Client: The target is small ribosomal subunit protein bS16 from Myxococcia: MVRVRMTRKGTSKRSFFRIVVADERSPRDGRFIEQVGWYDPLPNPAKVKLNLERYRHWLKVGARPTETVAQIAKRYEKALSAAKQ

The starting antibody Fv, numbered sequentially along each chain, is: VH: QVQLVQSGAEVKETGESLNISCKVSGNSFSDHSLSWVRQMPGNGLEWMGRIDLLLMVTNYRPSFQGHVTISADKSTSTAYLQWRSLKASDTAMYYCARTNDGLGIDLLRNLRPIIWGQGTMVTVSS VL: EIVMTQSPLTLPVTPGAPASISCRSSQSLLNEYGINPLDWYLQKPGQSPQLLIYLSSNRASGVPDRFSGSGSGTDFTLKISRVEAEDVGVYYCMQNDYEMDFGQGTRLEIK

This is the structural model for those sequences.
Amino acid sequence: MVRVRMTRKGTSKRSFFRIVVADERSPRDGRFIEQVGWYDPLPNPAKVKLNLERYRHWLKVGARPTETVAQIAKRYEKALSAAKQ
Amino acid sequence: QVQLVQSGAEVKETGESLNISCKVSGNSFSDHSLSWVRQMPGNGLEWMGRIDLLLMVTNYRPSFQGHVTISADKSTSTAYLQWRSLKASDTAMYYCARTNDGLGIDLLRNLRPIIWGQGTMVTVSS
Amino acid sequence: EIVMTQSPLTLPVTPGAPASISCRSSQSLLNEYGINPLDWYLQKPGQSPQLLIYLSSNRASGVPDRFSGSGSGTDFTLKISRVEAEDVGVYYCMQNDYEMDFGQGTRLEIK
């Protein structure tokens, strides 16, 4: 099963996360198929970049996001929608 | 309507442990960050740290790092401020404060605490 | 950490008179969006802080129009056109990026 999940990049004092497509059996911080974005939780507000075209493609072909990735994607889409108005 | 309800006042001695709480009612707990703010008697507001409730990642002011622990429990919608060993200088009022979701563009620019708990008075004697 | 410096620290005002509070940051608050995320809070006696002004110049919901904020970069000002008894309390400027930094507070008093 292919997942869209977060992998930690950075130290315990400077958390930073990649948003990646990977096989469910792969270790969290191991090999992945594609990076589709990133998340920085430390600043206010948290900073996010998500390639929505690639994210949506992977969902369409059966990849499943973790609950956290799904919440980040929803928040990111909401912010982009508001910015266009 | 979102409310932050803090645990009651505490009278403690130096060296004791303490855990005070901030319960979030209303909206989704994990959509926001929550900060703890200290106010020592007769003094101003001092930020201690913030927890990102989505990822449970903490960001501490360095002077509080290692002295306090900020945590949360999604199942009870409750945030915590914890001391392993209290000092007399920990005597203060403690507030929890939470950002709201903001207006759309604010999600890219800046959020600020809008919703504050009632405060928890902690008195530490030797 | 950004040091936020308020002046004056105590501000006695005759009822009906104007009041002005200064806040200076140790570095520019102007962000990549051209916004100064400098907020003002009021803590009335015995109460929790409450948001008064956000993003330098926007009044929070329910805040009377006698309150106004201005400034950019490192220098910010809160003004009250006519001070009323209910305005007594401590005013804090605050910035909130990686850390949340408050000014020392300005105690507004009626004389």
């Amino acid at each position: 099963m292919v997942r869209v999940r977060m992998t930690r990049k950075g130290t315990s004092k400077r958390s930073f996360f990649r948003i990646v497509v990977a096989d469910e059996r792969s270790p969290r911080d191991g090999r992945f198929i594609e990076q589709v974005g990133w998340y920085d939780p430390l600043p206010n507000p948290a900073k996010v970049k998500l390639n929505l075209e690639r994210y949506r493609h992977w969902l369409k072909v059966g990849a499943r996001p973790t609950e956290t990735v799904a919440q980040i994607a929803k928040r990111y889409e909401k912010a982009l929608s508001a910015a266009k108005q | 309507q979102v409310q932050l309800v803090q645990s009651g006042a505490e009278v403690k001695e130096t060296g004791e442990s303490l855990n005070i709480s901030c319960k979030v009612s209303g909206n989704s707990f994990s959509d926001h960050s929550l900060s703890w703010v200290r106010q020592m008697p007769g003094n101003g507001l001092e930020w201690m740290g913030r927890i990102d409730l989505l990822l449970m990642v903490t960001n501490y002011r360095p002077s509080f790092q290692g002295h306090v622990t900020i945590s949360a429990d999604k199942s009870t919608s409750t945030a915590y401020l914890q001391w392993r060993s209290l000092k007399a200088s920990d005597t203060a009022m403690y507030y929890c404060a939470r950002t709201n979701d903001g207006l759309g563009i604010d999600l890219l620019r800046n959020l600020r605490p809008i919703i504050w708990g009632q405060g928890t008075m902690v008195t530490v004697s030797s | 950490e950004i040091v936020m410096t308020q002046s004056p620290l105590t501000l006695p005002v005759t009822p009906g008179a104007p009041a002005s509070i200064s806040c200076r940051s140790s570095q520019s608050l102007l962000n990549e969006y051209g916004i100064n995320p400098l907020d003002w809070y009021l803590q009335k006696p015995g109460q929790s802080p409450q948001l008064l002004i956000y993003l330098s110049s926007n009044r929070a919901s329910g805040v009377p129009d006698r309150f106004s904020g201005s400034g950019s970069g490192t220098d910010f000002t809160l003004k009250i056109s006519r001070v009323e008894a209910e305005d007594v309390g401590v005013y804090y400027c605050m910035q909130n990026d990686y850390e949340m930094d408050f000014g020392q507070g300005t105690r507004l008093e009626i004389k």

Consultant: All structures here are modelled, so every effect on binding is a prediction rather than a measurement.

Client: Heavy-chain H:Leu107 rests on target Ala79, while light-chain L:Asn96 contacts target Asn44 and makes a backbone hydrogen bond with it. Is binding lower or higher after H:Leu107→Phe with L:Asn96→Pro?

Consultant: Lower, by prediction, with no reliable pose. Proline may distort CDR-L3, or phenylalanine may crowd the target, but the pair can't be separated. The starting design stays the reference.

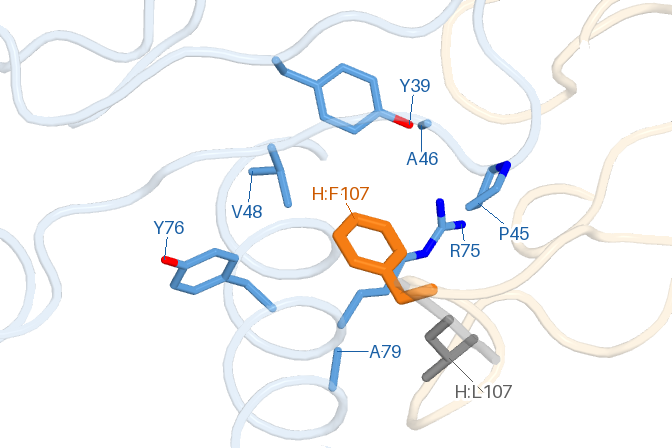
H:Leu107→Phe near target Pro45, Arg75 and Ala79, with the old side chain gray, the new one orange and target residues blue. Each close-up shows one of several predicted models, with close polar atoms joined by dashes; the text follows the consensus of the predictions, so the two can differ.

Client: L:Asp97 hydrogen-bonds to target Asn44, backbone to backbone. Does L:Asp97→Tyr improve binding, or is it a liability?

Consultant: It's a predicted liability, and the complex can't be placed confidently. That bond needs no particular side chain, so aspartate may matter for the loop's shape instead.

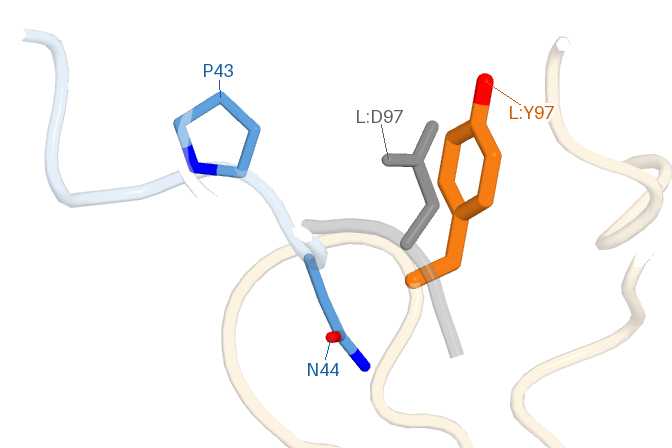
L:Asp97→Tyr beside target Pro43 and Asn44.

Client: H:Leu111 lies against target Pro45, and its backbone bonds to Asn44. Is binding enhanced by the H:Leu111→Val variant?

Consultant: No, essentially unaltered in the model, so the reference stands. Valine keeps Pro45 but loses the hydrogen bond. H:Ser33 gains one to target Asn44, perhaps compensating.

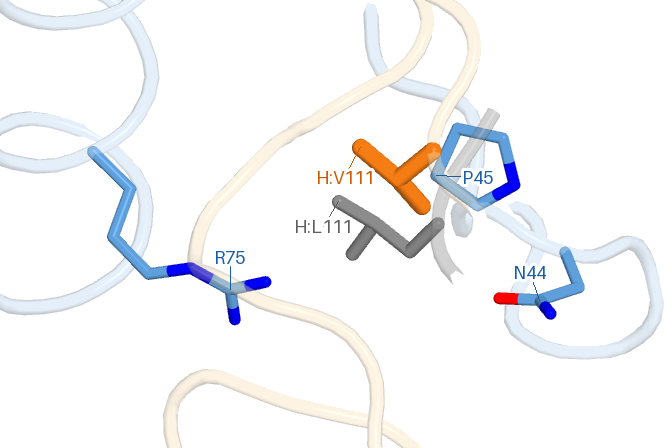
H:Leu111→Val with target Asn44 and Pro45.

Client: H:Asn59 touches target Leu42, and L:Asn96 holds target Asn44. Say what H:Asn59→Glu with L:Asn96→Lys does to the interaction.

Consultant: It's expected to loosen it, and no dependable pose emerges. Both mutations put charge against uncharged target residues, so either could be responsible.

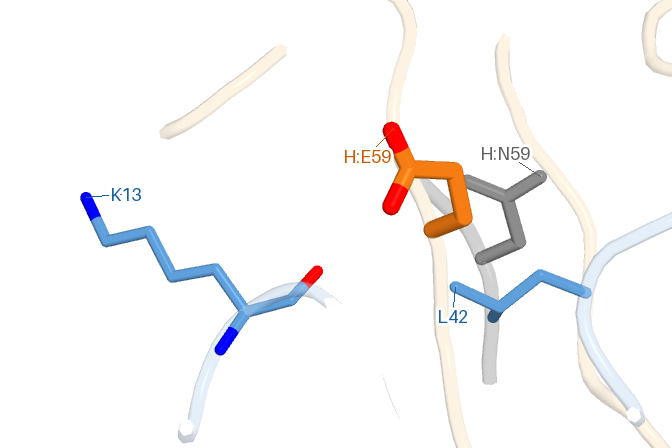
H:Asn59→Glu near target Lys13 and Leu42.

Client: H:Leu54 meets the target helix at Thr68, Gln71 and Ile72; L:Tyr98 covers target Leu42 and Pro43. Is binding lower or higher after H:Leu54→Phe with L:Tyr98→Phe?

Consultant: Predicted lower, without a trustworthy pose. A rigid ring may fit the helix poorly, though the missing tyrosine hydroxyl could also matter.

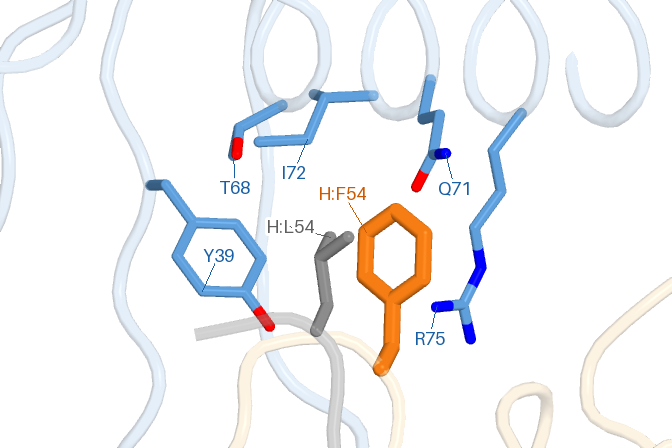
H:Leu54→Phe among target Thr68, Gln71 and Ile72.

Client: H:Ser30 grazes target Gln71, and H:Leu55 sits among target Met6, Phe17, Tyr39, Pro41 and Thr68. Does H:Ser30→Asp with H:Leu55→Phe help, or is it a liability?

Consultant: A liability, the prediction says, again with uncertain placement. Phenylalanine might overfill that largely hydrophobic pocket, but the new aspartate can't be ruled out.

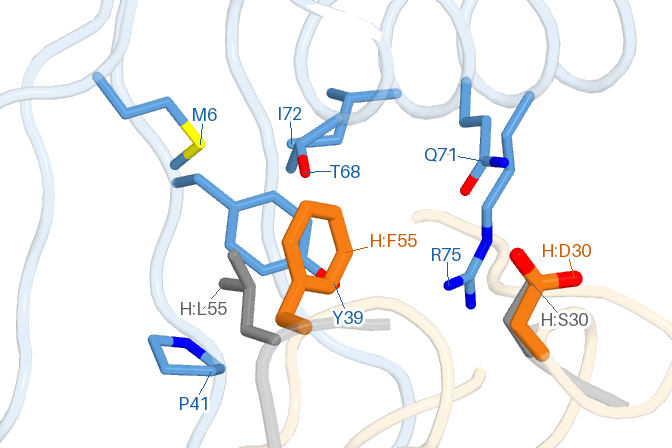
H:Ser30→Asp and H:Leu55→Phe laid onto the reference pose, near target Met6, Tyr39, Pro41 and Gln71.

Client: Back to L:Tyr98, over target Leu42 and Pro43. Is binding enhanced by L:Tyr98→Arg?

Consultant: No, computed binding is about the same, and the reference stays. Arginine only brushes Leu42, while L:Glu32 gains a salt bridge to target Lys47, possibly offsetting the lost packing.

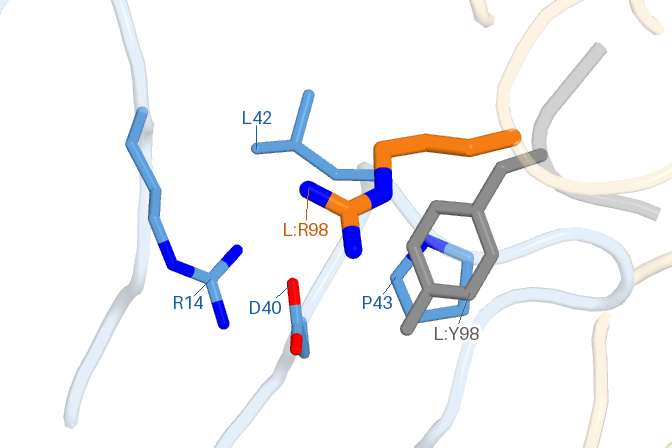
L:Tyr98→Arg near target Asp40, Leu42 and Pro43.

Client: H:Arg50 hydrogen-bonds to the backbone of target Leu42, and H:Leu111 engages target Asn44 and Pro45. Say what H:Arg50→Glu with H:Leu111→Ser does.

Consultant: It loosens the modelled interaction, leaving no convincing pose. Glutamate can't donate arginine's hydrogen bond and serine offers little hydrophobic surface; either might explain it.

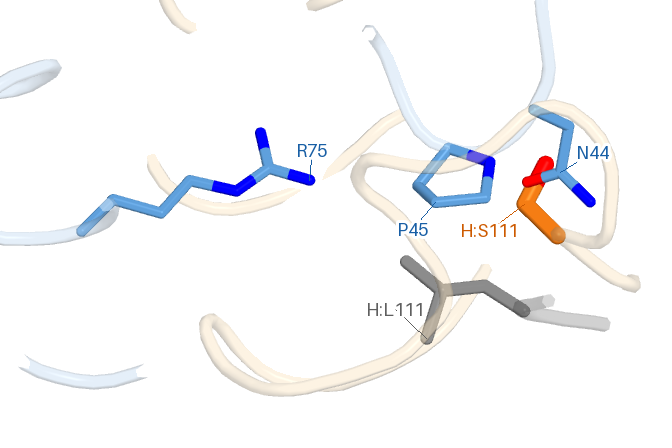
H:Leu111→Ser laid onto the reference pose, beside target Asn44 and Pro45.

Client: H:Leu55 occupies the pocket of target Met6, Phe17, Tyr39, Pro41 and Thr68. Is binding lower or higher after H:Leu55→Val?

Consultant: Predicted much higher, and this becomes the reference. Valine keeps all those contacts except Thr68. H:Asp52 now also packs against target Tyr39, while H:Leu54 leaves target Thr68 and Ile72. A shorter side chain plausibly seats CDR-H2 more comfortably, consistent with the earlier phenylalanine result.

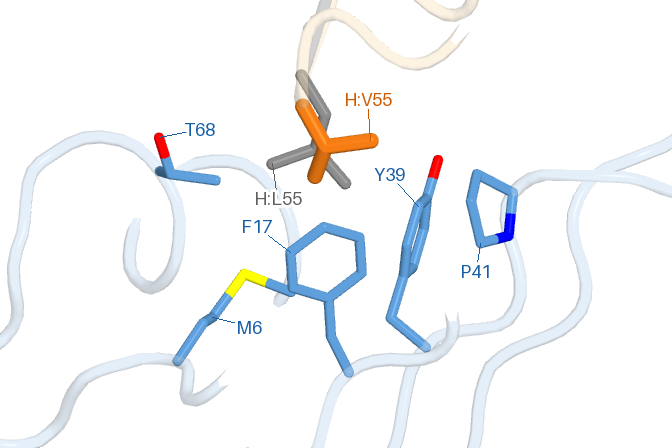
H:Leu55→Val among target Met6, Phe17, Tyr39, Pro41 and Thr68.

Client: In this reference, H:Leu103 leans on target Lys78, and H:Ile105 has no consistent contact. Does H:Leu103→Phe with H:Ile105→Pro improve binding, or is it a liability?

Consultant: Neither; it's predicted neutral and isn't carried forward. The ring lies along target Lys74, Arg75 and Lys78, and proline skims Ala82. These flexible, charged side chains probably offer a ring little burial.

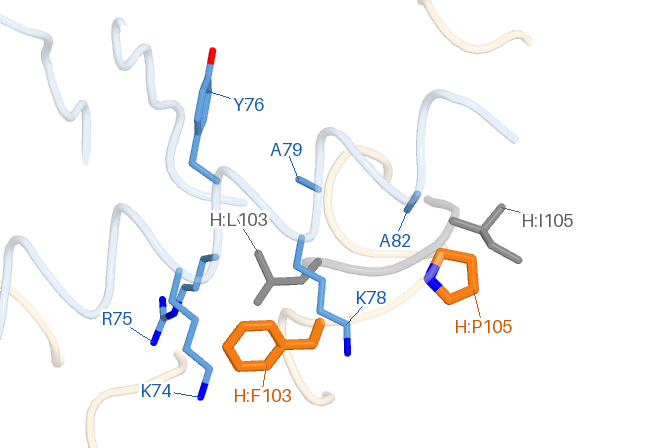
H:Leu103→Phe and H:Ile105→Pro along target Lys74, Arg75, Lys78 and Ala82.

Client: With H:Leu103 still on target Lys78 and L:Asp97 bonded to target Asn44, is binding enhanced by H:Leu103→Phe with L:Asp97→Thr?

Consultant: No, greatly diminished in the prediction. The ring moves to target Tyr39, Val48 and Arg75, threonine keeps the backbone bond, and H:Asn59 loses target Leu42. The contacts don't explain so large a drop.

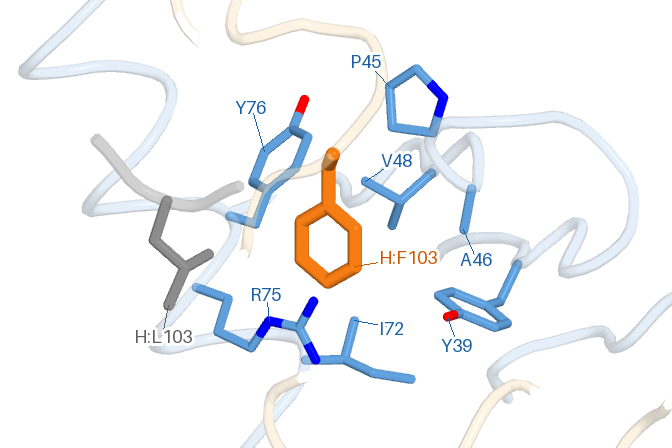
H:Leu103→Phe, with the old binder laid onto the new pose, near target Tyr39, Val48 and Arg75.

Client: H:Asp52 hydrogen-bonds to target Tyr39 and lies against it and Pro41. Say what H:Asp52→Val does together with H:Leu103→Phe, replacing the leucine on target Lys78.

Consultant: It tightens the predicted interaction, and both mutations enter the reference. Valine keeps only Pro41, while the ring nestles among target Tyr39, Ala46, Val48, Ile72, Arg75 and Tyr76. H:Asp31 gains a salt bridge to Arg75, though H:Arg50 and H:Asn59 lose hydrogen bonds to target Leu42. Removing a charge beside Tyr39 may make this groove more welcoming to a ring, but neither mutation is isolated.

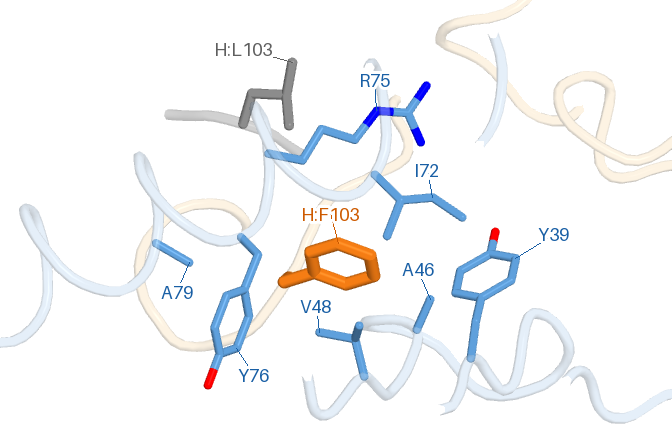
H:Leu103→Phe, with the old binder laid onto the new pose, among target Tyr39, Val48, Ile72 and Tyr76.

Client: H:Ser30 now grazes target Gln71 and Arg75, and L:Pro37 makes no lasting contact. Is binding lower or higher after H:Ser30→Thr with L:Pro37→Leu?

Consultant: Lower, as modelled. Threonine grazes the same residues and leucine reaches target Asn44, but H:Val57, H:Asp106 and H:Arg109 lose contacts with target Pro41, Ala79 and Ala82, respectively. The binder may shift slightly out of place.

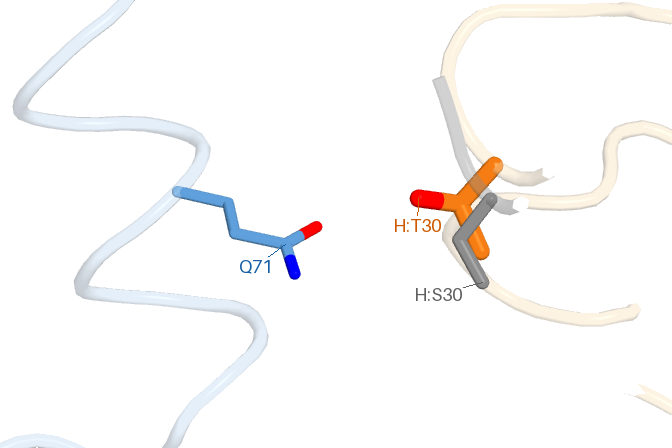
H:Ser30→Thr beside target Gln71.

Client: L:Asp97 still has its backbone bond to target Asn44. Does L:Asp97→Thr alone improve binding, or is it a liability?

Consultant: It's an expected liability. That bond survives, but H:Gly102 loses its backbone bond to target Ala46, and H:Asp106 leaves target Ala82. As with tyrosine, this suggests aspartate supports the loop arrangement indirectly.

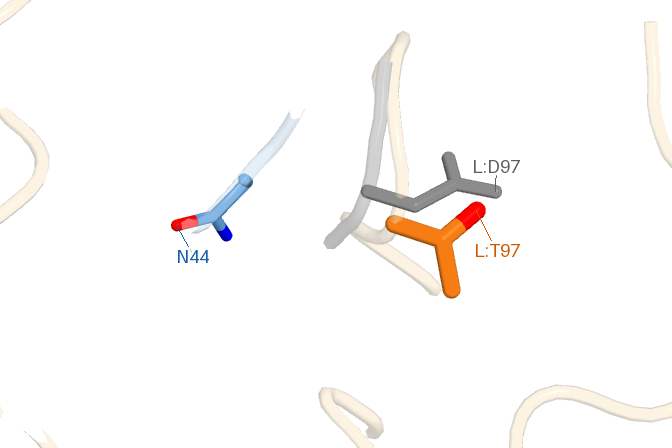
L:Asp97→Thr next to target Asn44.

Client: H:Asp106 forms a salt bridge with target Lys78 and rests against Lys78, Ala79 and Ala82. Is binding enhanced by H:Asp106→Leu with L:Asp97→Thr, at the position bonded to target Asn44?

Consultant: No, predicted binding is sharply diminished. Leucine retains only Ala82; threonine keeps its bond, but H:Gly102 again loses target Ala46. The drop exceeds that for threonine alone, so losing the salt bridge and nearby packing probably adds to the cost.

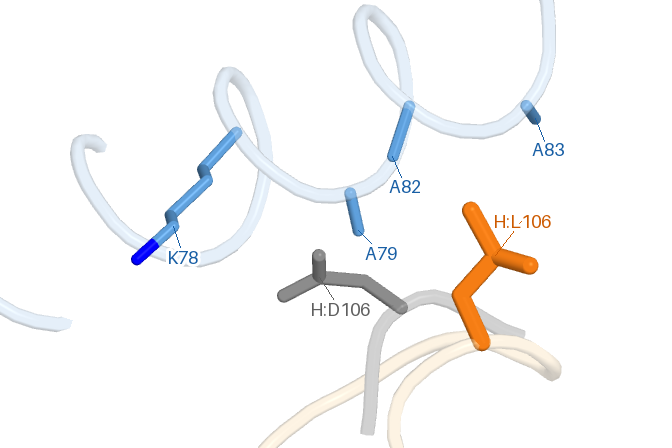
H:Asp106→Leu facing target Lys78, Ala79 and Ala82.

Client: Which design comes out best overall?

Consultant: The one carrying H:Leu55→Val, H:Asp52→Val and H:Leu103→Phe. It's predicted to bind far better than the start, with moderate confidence in the interface: VH: QVQLVQSGAEVKETGESLNISCKVSGNSFSDHSLSWVRQMPGNGLEWMGRIVLLVMVTNYRPSFQGHVTISADKSTSTAYLQWRSLKASDTAMYYCARTNDGFGIDLLRNLRPIIWGQGTMVTVSS VL: EIVMTQSPLTLPVTPGAPASISCRSSQSLLNEYGINPLDWYLQKPGQSPQLLIYLSSNRASGVPDRFSGSGSGTDFTLKISRVEAEDVGVYYCMQNDYEMDFGQGTRLEIK

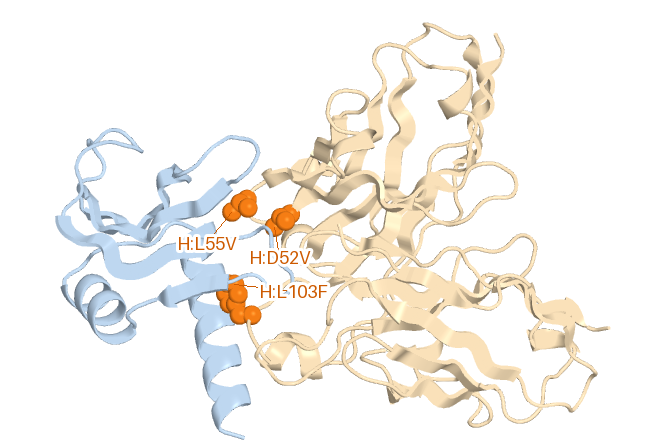
The final complex, target pale blue and binder pale orange, with side chains that differ from the start as orange spheres.

Client: What does this target want from a binder?

Consultant: The predictions favor compact hydrophobic residues around target Phe17, Tyr39 and Pro41, most clearly H:Val55, with H:Leu54 against the neighboring helix. They favor H:Phe103 in the groove by target Val48, Ile72 and Tyr76, but only alongside H:Val52. Acidic H:Asp31 and H:Asp106 complement target Arg75 and Lys78, while H:Gly102, L:Asn96 and L:Asp97 anchor the target's Asn44–Ala46 loop through backbone hydrogen bonds.

H:Leu111 tolerates valine and L:Tyr98 tolerates arginine, at least in the starting design. The models argue against replacing L:Asp97 or making H:Asp106 hydrophobic. Less certainly, since these come from paired mutations, they disfavor phenylalanine at H:54 or H:55, replacing L:Asn96, and reversing the charge of H:Arg50.